# Mutations in an antibody Fv against a putative Se/S carrier protein-like domain

The target was a putative Se/S carrier protein-like domain-containing protein from Bacillota.

Target sequence: MTYFSTFFTHSGAIKFSKLCIDKGIPSDSGPVPRKLSSNCGIGVKFEYDGPHEDLYTEDMERVYTLENNVYTLIADYD

Starting Fv, numbered sequentially along each chain: VH: QVQLVESGGGVVQPGRSLRLSCAASGFTFDDYYMHWVRQAPGKGLEWVAVMSDDGDYSDYVDSVKGRFTISRDNSKNTLYLQMNRLRAEDTAVYYCARSKEVDWLSSDFDSSGGLDVWGQGTTVTVSS VL: DIQMTQSPSSLSASVGDRVTITCRASQGINKKLGWYQQKPGKAPKRLIYAASKLESGVPSRFSGSGSGTEFTLTISSVQPEDFVTYYCLQSLDFTLTFGGGTKVEIK

The two are predicted to dock like this:
């Protein structure tokens, strides 16, 4: 499953990126698309074979799936 | 051939205005975020402003907020910088540059957010 | 605001020397760092993106490394055309920050 998560803070996004690196989860960070609402302009794309809740952090704001060439909101922790 | 060409620089007194233009060619202008970057004589590079690909988002370095306005006309493939209430410290070469918004739906895990193509610059001198 | 501290501000080298330039970010920026070269009177040109990826047409003597807060540009064997100024740029979001620059001078 390919996910995209937004975060409440820059440091939260960076911590999550480090978590992905440590777990061998393919990931990439960068600007949140203008069309998606976010308190912090930084998000992380990641590939994980399981539910995103396995990787939950308190810094996660919103989580999308990137299936079928669309953003689908699946969690909103705001 | 991808190209950015700035124009509109000149010598003006403090408190006056100038409008810079950046003409884009050789690529789909509407797909790119555009930036202004300046360089004072003998100094380093300073990011000035960004304009989103659709024109709905902009942001500025603090020292120019309220004085400078970035805008774009996608029908003319042109980026603008309206510079009001110019100060001596605004004296610089002004570059336009592009960056691509990350397409998370189709991109690999190695996106670039930086400035891949630059214009040659236009010089603004603010002196009394 | 993400601050970029680039060092050294200048250095002297002979043709064929190995040159190393560093940038430090005030907070983590993952691999969102580029290296730019600027020749006198010219616009900057990107050499490296995503910390370590070589831009098309850039000689293989240039390489980048680092992640998080510490980044290095290396020129393995400096050539006469390389005695110019280099900048790092953080691009974690659209509010970009340049390092202060490094002038590489011929010894």
């Amino acid at each position: 499953m390919t996910y995209f998560s937004t975060f409440f803070t820059h440091s939260g996004a960076i911590k999550f990126s480090k978590l992905c690196i440590d777990k061998g989860i393919p990931s990439d960070s960068g600007p949140v698309p203008r069309k998606l609402s976010s308190n912090c302009g930084i998000g992380v794309k990641f590939e994980y074979d399981g539910p995103h809740e396995d990787l939950y952090t308190e810094d996660m704001e919103r989580v999308y799936t990137l299936e079928n060439n669309v953003y689908t909101l699946i969690a909103d922790y705001d | 051939q991808v190209q950015l060409v700035e124009s509109g620089g000149g010598v003006v007194q403090p408190g006056r205005s100038l409008r810079l233009s950046c003409a884009a060619s050789g690529f789909t202008f509407d797909d790119y975020y555009m930036h202004w970057v300046r360089q004072a004589p003998g100094k380093g590079l300073e990011w000035v402003a960004v304009m989103s690909d659709d024109g709905d988002y902009s942001d500025y370095v603090d020292s120019v907020k309220g004085r400078f306005t970035i805008s774009r006309d996608n029908s003319k493939n042109t980026l603008y910088l309206q510079m009001n209430r110019l100060r001596a410290e605004d004296t610089a070469v002004y570059y336009c540059a592009r960056s691509k918004e990350v397409d998370w739906l189709s991109s690999d895990f190695d996106s670039s957010g930086g400035l891949d193509v630059w214009g040659q610059g236009t010089t603004v001198t603010v002196s009394s | 605001d993400i601050q970029m501290t680039q060092s050294p501000s200048s250095l002297s080298a002979s043709v064929g020397d190995r040159v190393t330039i560093t940038c430090r970010a005030s907070q983590g920026i993952n691999k969102k760092l580029g290296w730019y070269q600027q020749k006198p009177g010219k616009a900057p040109k990107r050499l490296i993106y995503a910390a370590s990826k070589l831009e098309s047409g850039v000689p293989s003597r240039f390489s980048g490394s680092g992640s998080g807060t510490e980044f290095t540009l290396t020129i393995s064997s400096v050539q006469p055309e390389d005695f110019v100024t280099y900048y790092c740029l953080q691009s974690l979001d659209f509010t970009l920050t340049f390092g202060g620059g490094t002038k590489v001078e011929i010894k």

All structures and binding outcomes described here were computed, and none was measured.

## Step 1: heavy-chain E101M and S111H

In the starting design, the initial reference, heavy-chain Glu101 grazed target Pro33 and Arg34, while heavy-chain Ser111 hydrogen-bonded to target Asp28 through backbone and side chain. With E101M and S111H, the design ranked far lower and was discarded. It could not be placed reliably on the target. Histidine may have been too bulky for the serine's site, although neither mutation was tested alone.

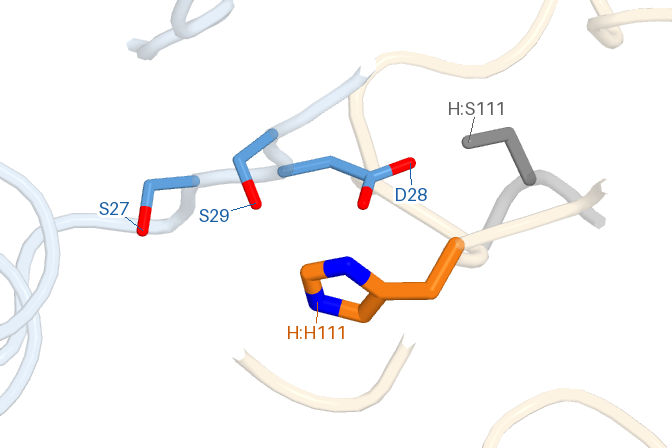
Heavy-chain S111H, overlaid on the reference pose near target Ser27, Asp28 and Ser29, with the old side chain gray, the new one orange and target residues blue. Throughout, dashed lines are the polar contacts of just the one model drawn; the text follows the consensus of the predictions, so the two can differ.

## Step 2: heavy-chain F109Y and light-chain D93V

Heavy-chain Phe109 lay against target Pro26, Ser27, Asp28, Lys45, Phe46 and Glu47, and light-chain Asp93 hydrogen-bonded to target His10. F109Y with D93V scored far below the reference and was dropped. No dependable complex emerged. Valine cannot form a side-chain hydrogen bond, and tyrosine's hydroxyl might have crowded its site.

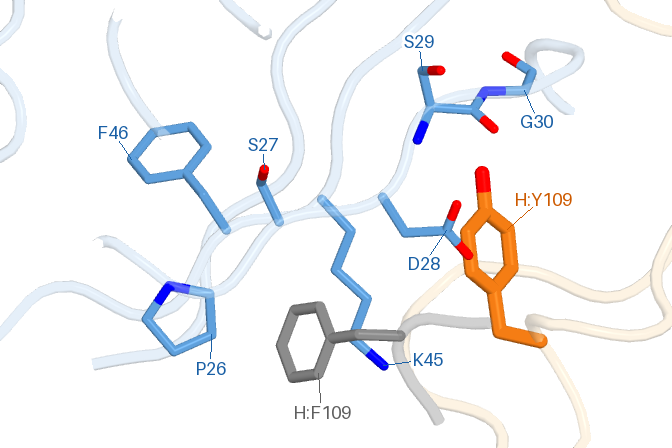
Heavy-chain F109Y, overlaid on the reference pose, with target Pro26 through Gly30, Lys45 and Phe46.

## Step 3: heavy-chain S107G and light-chain G28H

S107G replaced a heavy-chain serine that brushed target Lys45, and G28H a light-chain glycine with no lasting contact. The variant ranked about level with the reference, which was retained. Gly107 still brushed the lysine and His28 met target Ile21, suggesting tolerant positions at the interface rim.

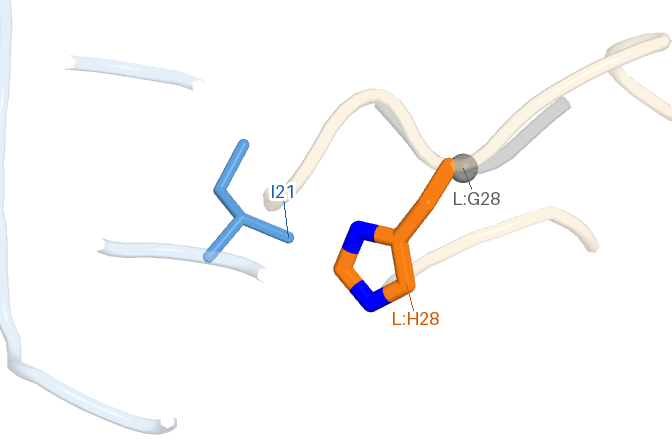
Light-chain G28H beside target Ile21, with the reference overlaid on the new pose.

## Step 4: heavy-chain Y57D and F109L

Heavy-chain Tyr57 had no steady target partner, whereas heavy-chain Phe109 spanned the target strands bearing Asp28 and Lys45. Y57D with F109L was expected to reduce affinity and was not kept. Asp57 formed a salt bridge with target Arg34, but Leu109 held only target Pro26, Asp28 and Lys45. The lost coverage may have outweighed the new charge pair.

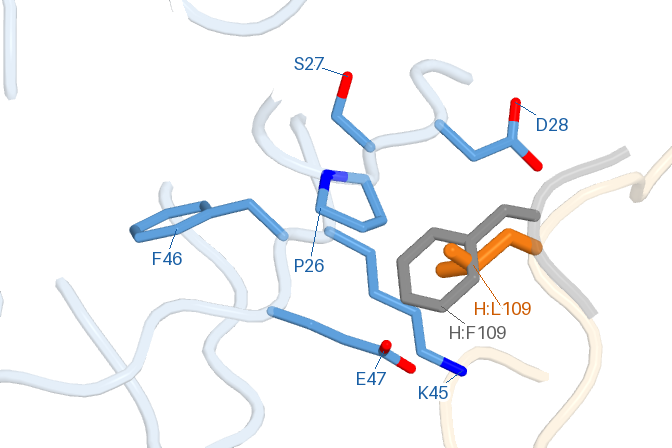
Heavy-chain F109L with target Pro26 through Asp28 and Lys45 through Glu47.

## Step 5: heavy-chain E101D and S107D

E101D shortened the heavy-chain glutamate near target Pro33 and Arg34, and S107D replaced the serine near target Lys45. The pair scored below the reference and was set aside. Asp101 only grazed target Pro31, Asp107 formed no salt bridge with the lysine, and heavy-chain Phe109 lost its packing against target Asp28. A small distortion of CDR-H3 was one possible cause.

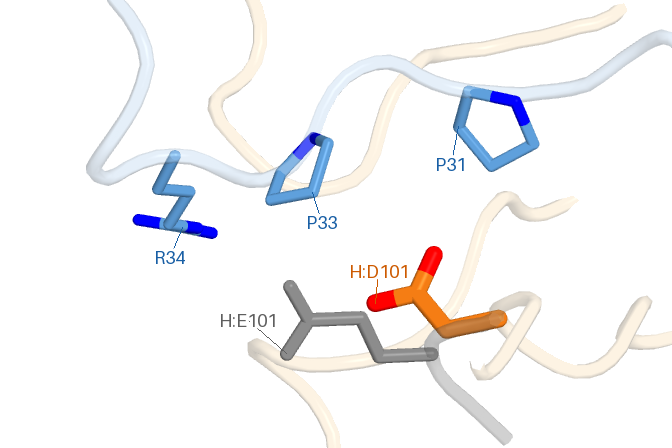
Heavy-chain E101D near target Pro31, Pro33 and Arg34.

## Step 6: heavy-chain W104L and light-chain I29L

Heavy-chain Trp104 nestled among target Phe4, Asp28, Ser29, Gly30, Pro33, Lys45 and Tyr71, and hydrogen-bonded to the target's Pro31 backbone. Light-chain Ile29 made no persistent contact. W104L with I29L ranked far lower and was rejected. The binding mode was unresolved. Leucine lacks both the broad indole surface and its hydrogen-bond donor, making W104L the likelier cause, though it was not isolated.

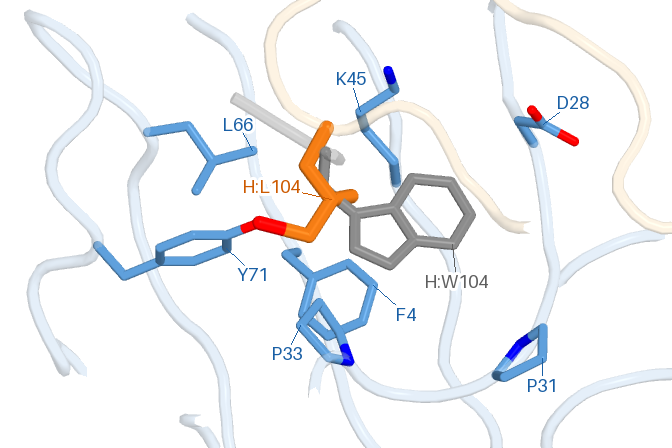
Heavy-chain W104L among target Phe4, Asp28, Pro31, Pro33, Lys45, Leu66 and Tyr71.

## Step 7: heavy-chain S52H and light-chain L92I

Heavy-chain Ser52 did not engage the target, while light-chain Leu92 rested on Ile14 in a target helix. Together, S52H and L92I were expected to hurt, so the reference stood. His52 just reached target Arg34, and Ile92 made only glancing contacts, including target His10, Ser29 and Ile42. Branching close to the backbone may have suited this position poorly.

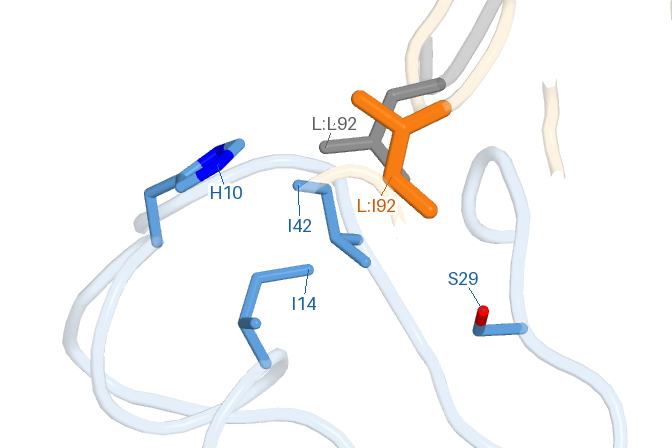
Light-chain L92I with target His10, Ile14, Ser29 and Ile42.

## Step 8: heavy-chain S111K and light-chain D93N

S111K altered the heavy-chain serine bonded to target Asp28, and D93N the light-chain aspartate bonded to target His10. The design scored far below the reference and was abandoned. It yielded no trustworthy pose. Lysine could in principle pair with the target aspartate, so its length, or the charge removed by D93N, may have been the obstacle.

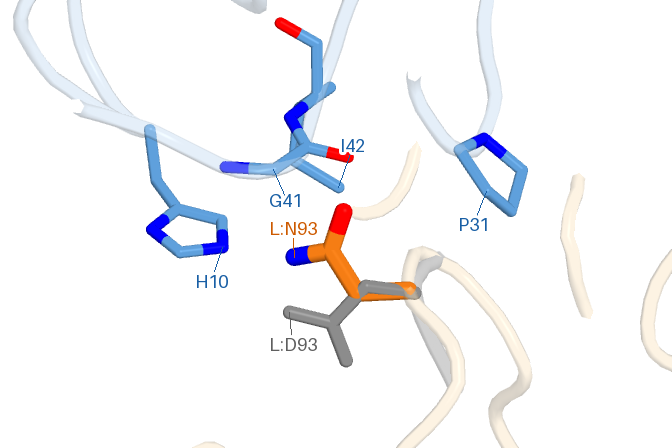
Light-chain D93N, overlaid on the reference pose, with target His10, Pro31, Gly41 and Ile42.

## Step 9: heavy-chain F109I and light-chain D93M

F109I removed the heavy-chain ring lying across target Pro26 and Lys45, while D93M removed the light-chain carboxylate at target His10. The combination was expected to reduce affinity sharply and was not adopted. Its placement was too uncertain to assign contacts. Poorer packing, a lost hydrogen bond or both could have been responsible.

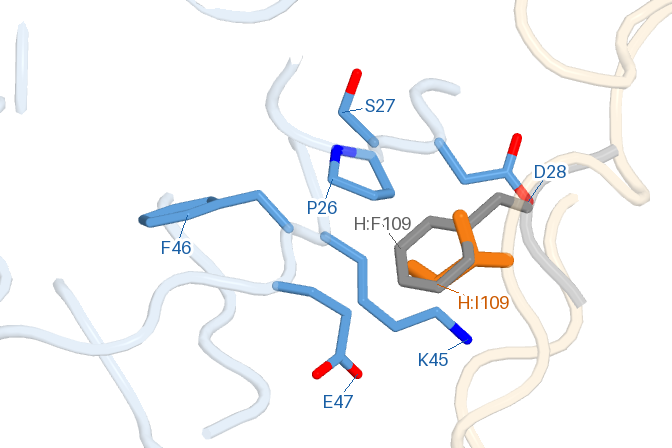
Heavy-chain F109I with target Pro26 through Asp28 and Lys45 through Glu47.

## Step 10: heavy-chain Y57Q and F109M

Y57Q changed the unengaged heavy-chain Tyr57, and F109M the phenylalanine spanning the target strands. The score was essentially unchanged, and the reference remained. Met109 kept target Pro26, Ser27, Lys45 and Glu47. Gln57 leaned on target Arg34, which gained salt bridges to heavy-chain Asp54 and Asp56, and light-chain Gln27 reached target Ile14. Flexible methionine may have substituted adequately for the ring, or these gains may have masked a loss.

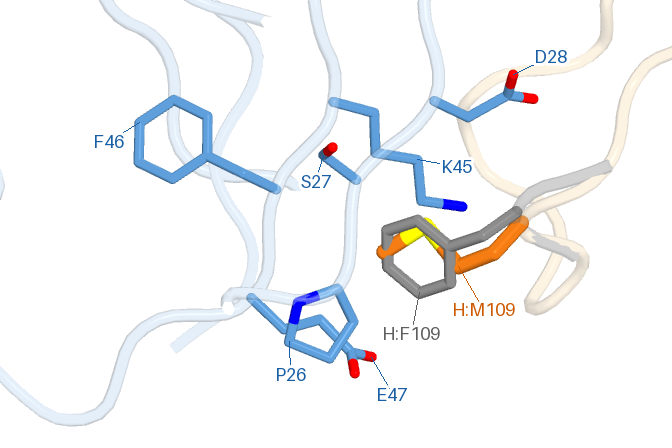
Heavy-chain F109M with target Pro26 through Asp28 and Lys45 through Glu47.

## Step 11: heavy-chain Y33E and L105E

Heavy-chain Tyr33 had no stable contact, while heavy-chain Leu105 covered target Leu66, Asn69, Val70 and Tyr71. Y33E with L105E ranked lower and was discarded. Glu33 found no partner, and Glu105 retained only target Asn69. The Fv shifted, gaining contacts at target Ile14 and Ile21 but separating heavy-chain Trp104 from target Tyr71 and breaking the bond from light-chain Lys32 to target Ser29. A carboxylate probably matched the leucine's largely nonpolar patch poorly.

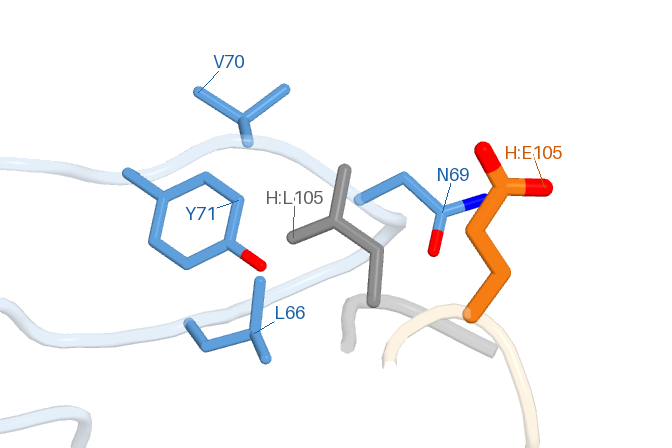
Heavy-chain L105E with target Leu66, Asn69, Val70 and Tyr71.

## Step 12: heavy-chain L105E and light-chain L92I

L105E and L92I replaced the heavy-chain leucine on the target's Leu66 patch and the light-chain leucine on target Ile14. This variant scored below the reference and was dropped. Glu105 hydrogen-bonded to target Asn69 but left the nonpolar residues, and heavy-chain Trp104 again lost target Tyr71. Ile92 merely skimmed target Ile14, Ser17 and Ser29. The repeated loss suggested that heavy-chain Leu105 also helped seat the neighbouring tryptophan.

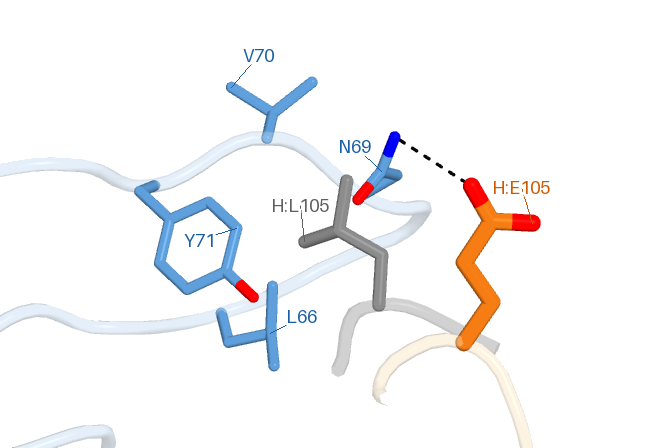
Heavy-chain L105E beside target Leu66 and Asn69 through Tyr71.

## Step 13: heavy-chain D56A and S111Y

Heavy-chain Asp56 lacked a steady contact, and heavy-chain Ser111 bonded to target Asp28. D56A with S111Y was expected to hurt severely and was rejected. No reliable complex was obtained. Histidine, lysine and tyrosine in place of this serine had now all accompanied large losses, pointing to limited room or a need for its short hydroxyl side chain.

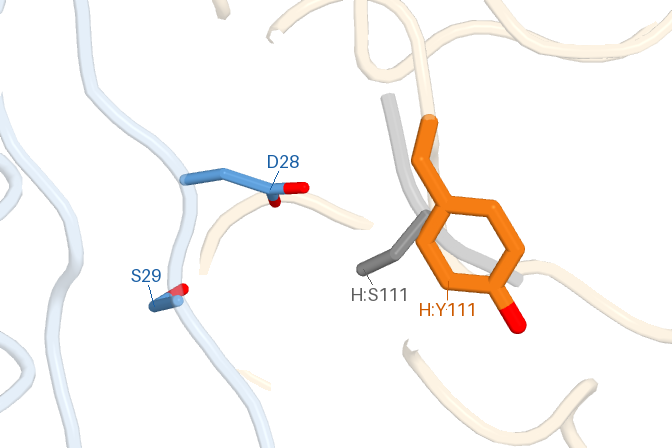
Heavy-chain S111Y beside target Asp28 and Ser29.

## Step 14: light-chain L92Q and D93F

Light-chain Leu92 and Asp93 contacted target Ile14 and His10, respectively. With L92Q and D93F the design ranked lower, leaving the reference in place. The pose moved, bringing Gln92 to target Ile21 and Phe93 onto target Ile14, Ser17, Lys18 and Ile21. Heavy-chain CDR-H3 gained some contacts, but its Trp104 lost target Asp28 and a bond to target Lys45, and its Leu105 lost target Leu66. Packing on the helix may have come at the expense of that loop's fit.

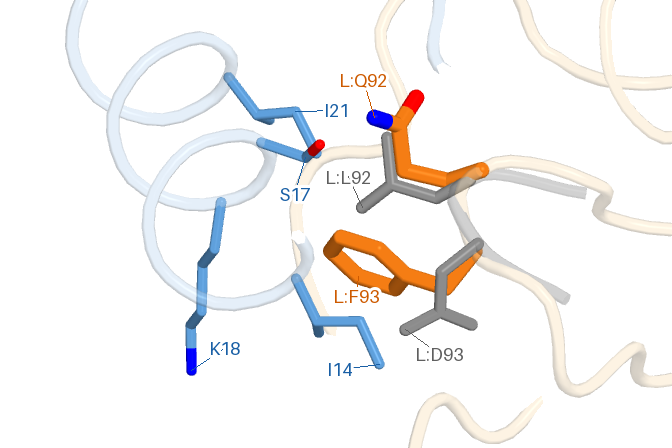
Light-chain L92Q and D93F with target Ile14, Ser17, Lys18 and Ile21, the reference overlaid on the new pose.

## Step 15: heavy-chain S99E and light-chain F94S

Heavy-chain Ser99 had no consistent partner, and light-chain Phe94 sat against target Pro31. S99E with F94S scored above the reference and replaced it. Glu99 now met the proline, Ser94 lightly touched target Pro31, Gly41 and Ile42, and heavy-chain Tyr57 settled against target Cys40 and Gly41. Removing the ring may have let this target loop approach while glutamate took over the proline contact, but the two effects were not separated.

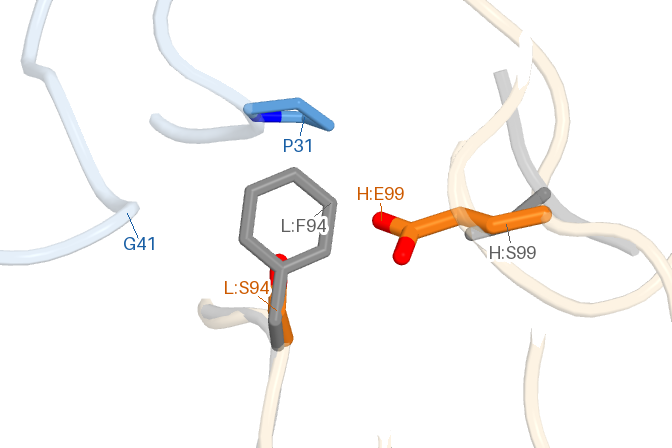
Light-chain F94S and heavy-chain S99E with target Pro31 and Gly41, the earlier binder overlaid on the new pose.

## Step 16: heavy-chain G113N and light-chain T95N

In the updated reference, heavy-chain Gly113 made no lasting contact, while light-chain Thr95 packed against and hydrogen-bonded to target His10. G113N with T95N was expected to enhance affinity, and both mutations were carried forward. Asn113 reached target Pro31, heavy-chain Tyr33 met target Gly41, and light-chain Lys32 added packing against target Asp28. Light-chain Asn95 only grazed target His10, light-chain Asp93 lost its packing there, and heavy-chain Asp54 left target Arg34. A closer fit around the proline plausibly outweighed these losses.

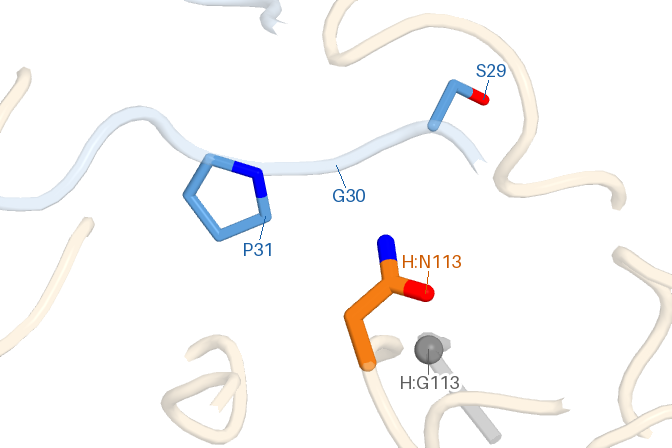
Heavy-chain G113N with target Ser29, Gly30 and Pro31.

## Step 17: heavy-chain D54G and light-chain L92A

Heavy-chain Asp54 now brushed target Ser37, and light-chain Leu92 bonded through its backbone to target Ser29. D54G with L92A ranked higher and became the reference. Gly54 had no stable contact and Ala92 kept the backbone bond, so the contacts did not explain the gain. Smaller side chains may have eased crowding or loop strain.

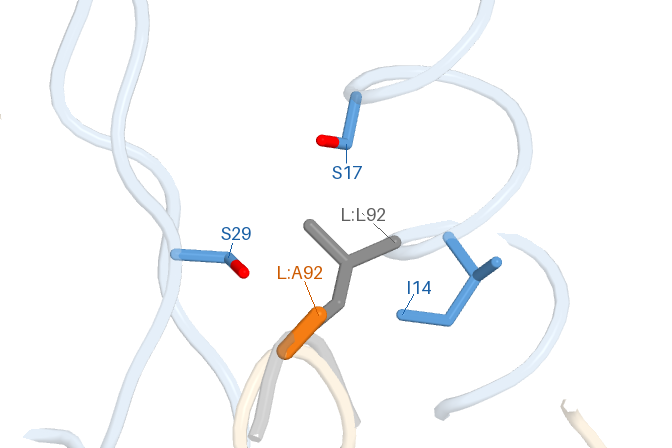
Light-chain L92A with target Ile14, Ser17 and Ser29.

## The final design

The best design carried heavy-chain D54G, S99E and G113N with light-chain L92A, F94S and T95N. It ranked far higher than the starting Fv, and its interface was predicted with confidence.

Final sequence: VH: QVQLVESGGGVVQPGRSLRLSCAASGFTFDDYYMHWVRQAPGKGLEWVAVMSDGGDYSDYVDSVKGRFTISRDNSKNTLYLQMNRLRAEDTAVYYCAREKEVDWLSSDFDSSNGLDVWGQGTTVTVSS VL: DIQMTQSPSSLSASVGDRVTITCRASQGINKKLGWYQQKPGKAPKRLIYAASKLESGVPSRFSGSGSGTEFTLTISSVQPEDFVTYYCLQSADSNLTFGGGTKVEIK

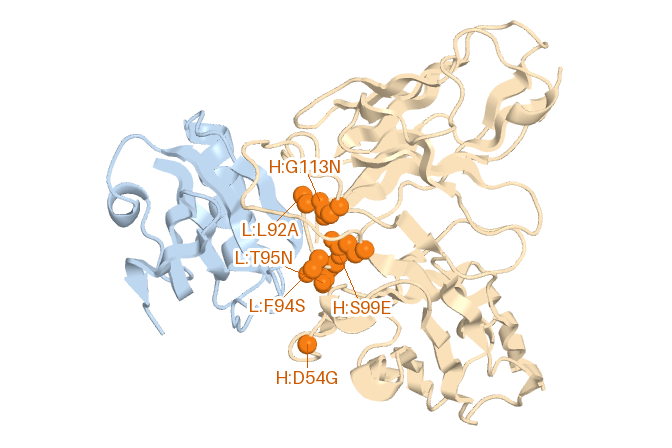
The final complex, with the target pale blue, the binder pale orange and side chains differing from the start as orange spheres.

## What the predictions favored

The predictions favored a hydrophobic heavy-chain CDR-H3 across the target strands: Trp104 bonded to the target's Pro31 backbone, Leu105 on target Leu66 and Tyr71, and Phe109 between target Pro26 and Glu47, with methionine a possible substitute for the last. Target Asp28 was best served by the small, polar heavy-chain Ser111 and the positive light-chain Lys32, and target His10 by light-chain Asp93.

Around this core, the higher-ranked designs enclosed target Pro31 with heavy-chain Glu99 and Asn113 and used small residues at light-chain positions 92 and 94 and heavy-chain position 54. In the final model, heavy-chain Tyr33 and Tyr57, initially unengaged, lay against the target loop at Gly41, while heavy-chain Asp31 formed a salt bridge with target Arg34.

The predictions disfavored heavy chains with bulk at position 111, leucine at 104, glutamate at 105, or tyrosine, leucine or isoleucine at 109, and light chains with isoleucine at 92 or without Asp93. Added contacts did not help when the core loosened. Because mutations were always made in pairs, each single-position preference remained an inference, firmest where it recurred with different partners.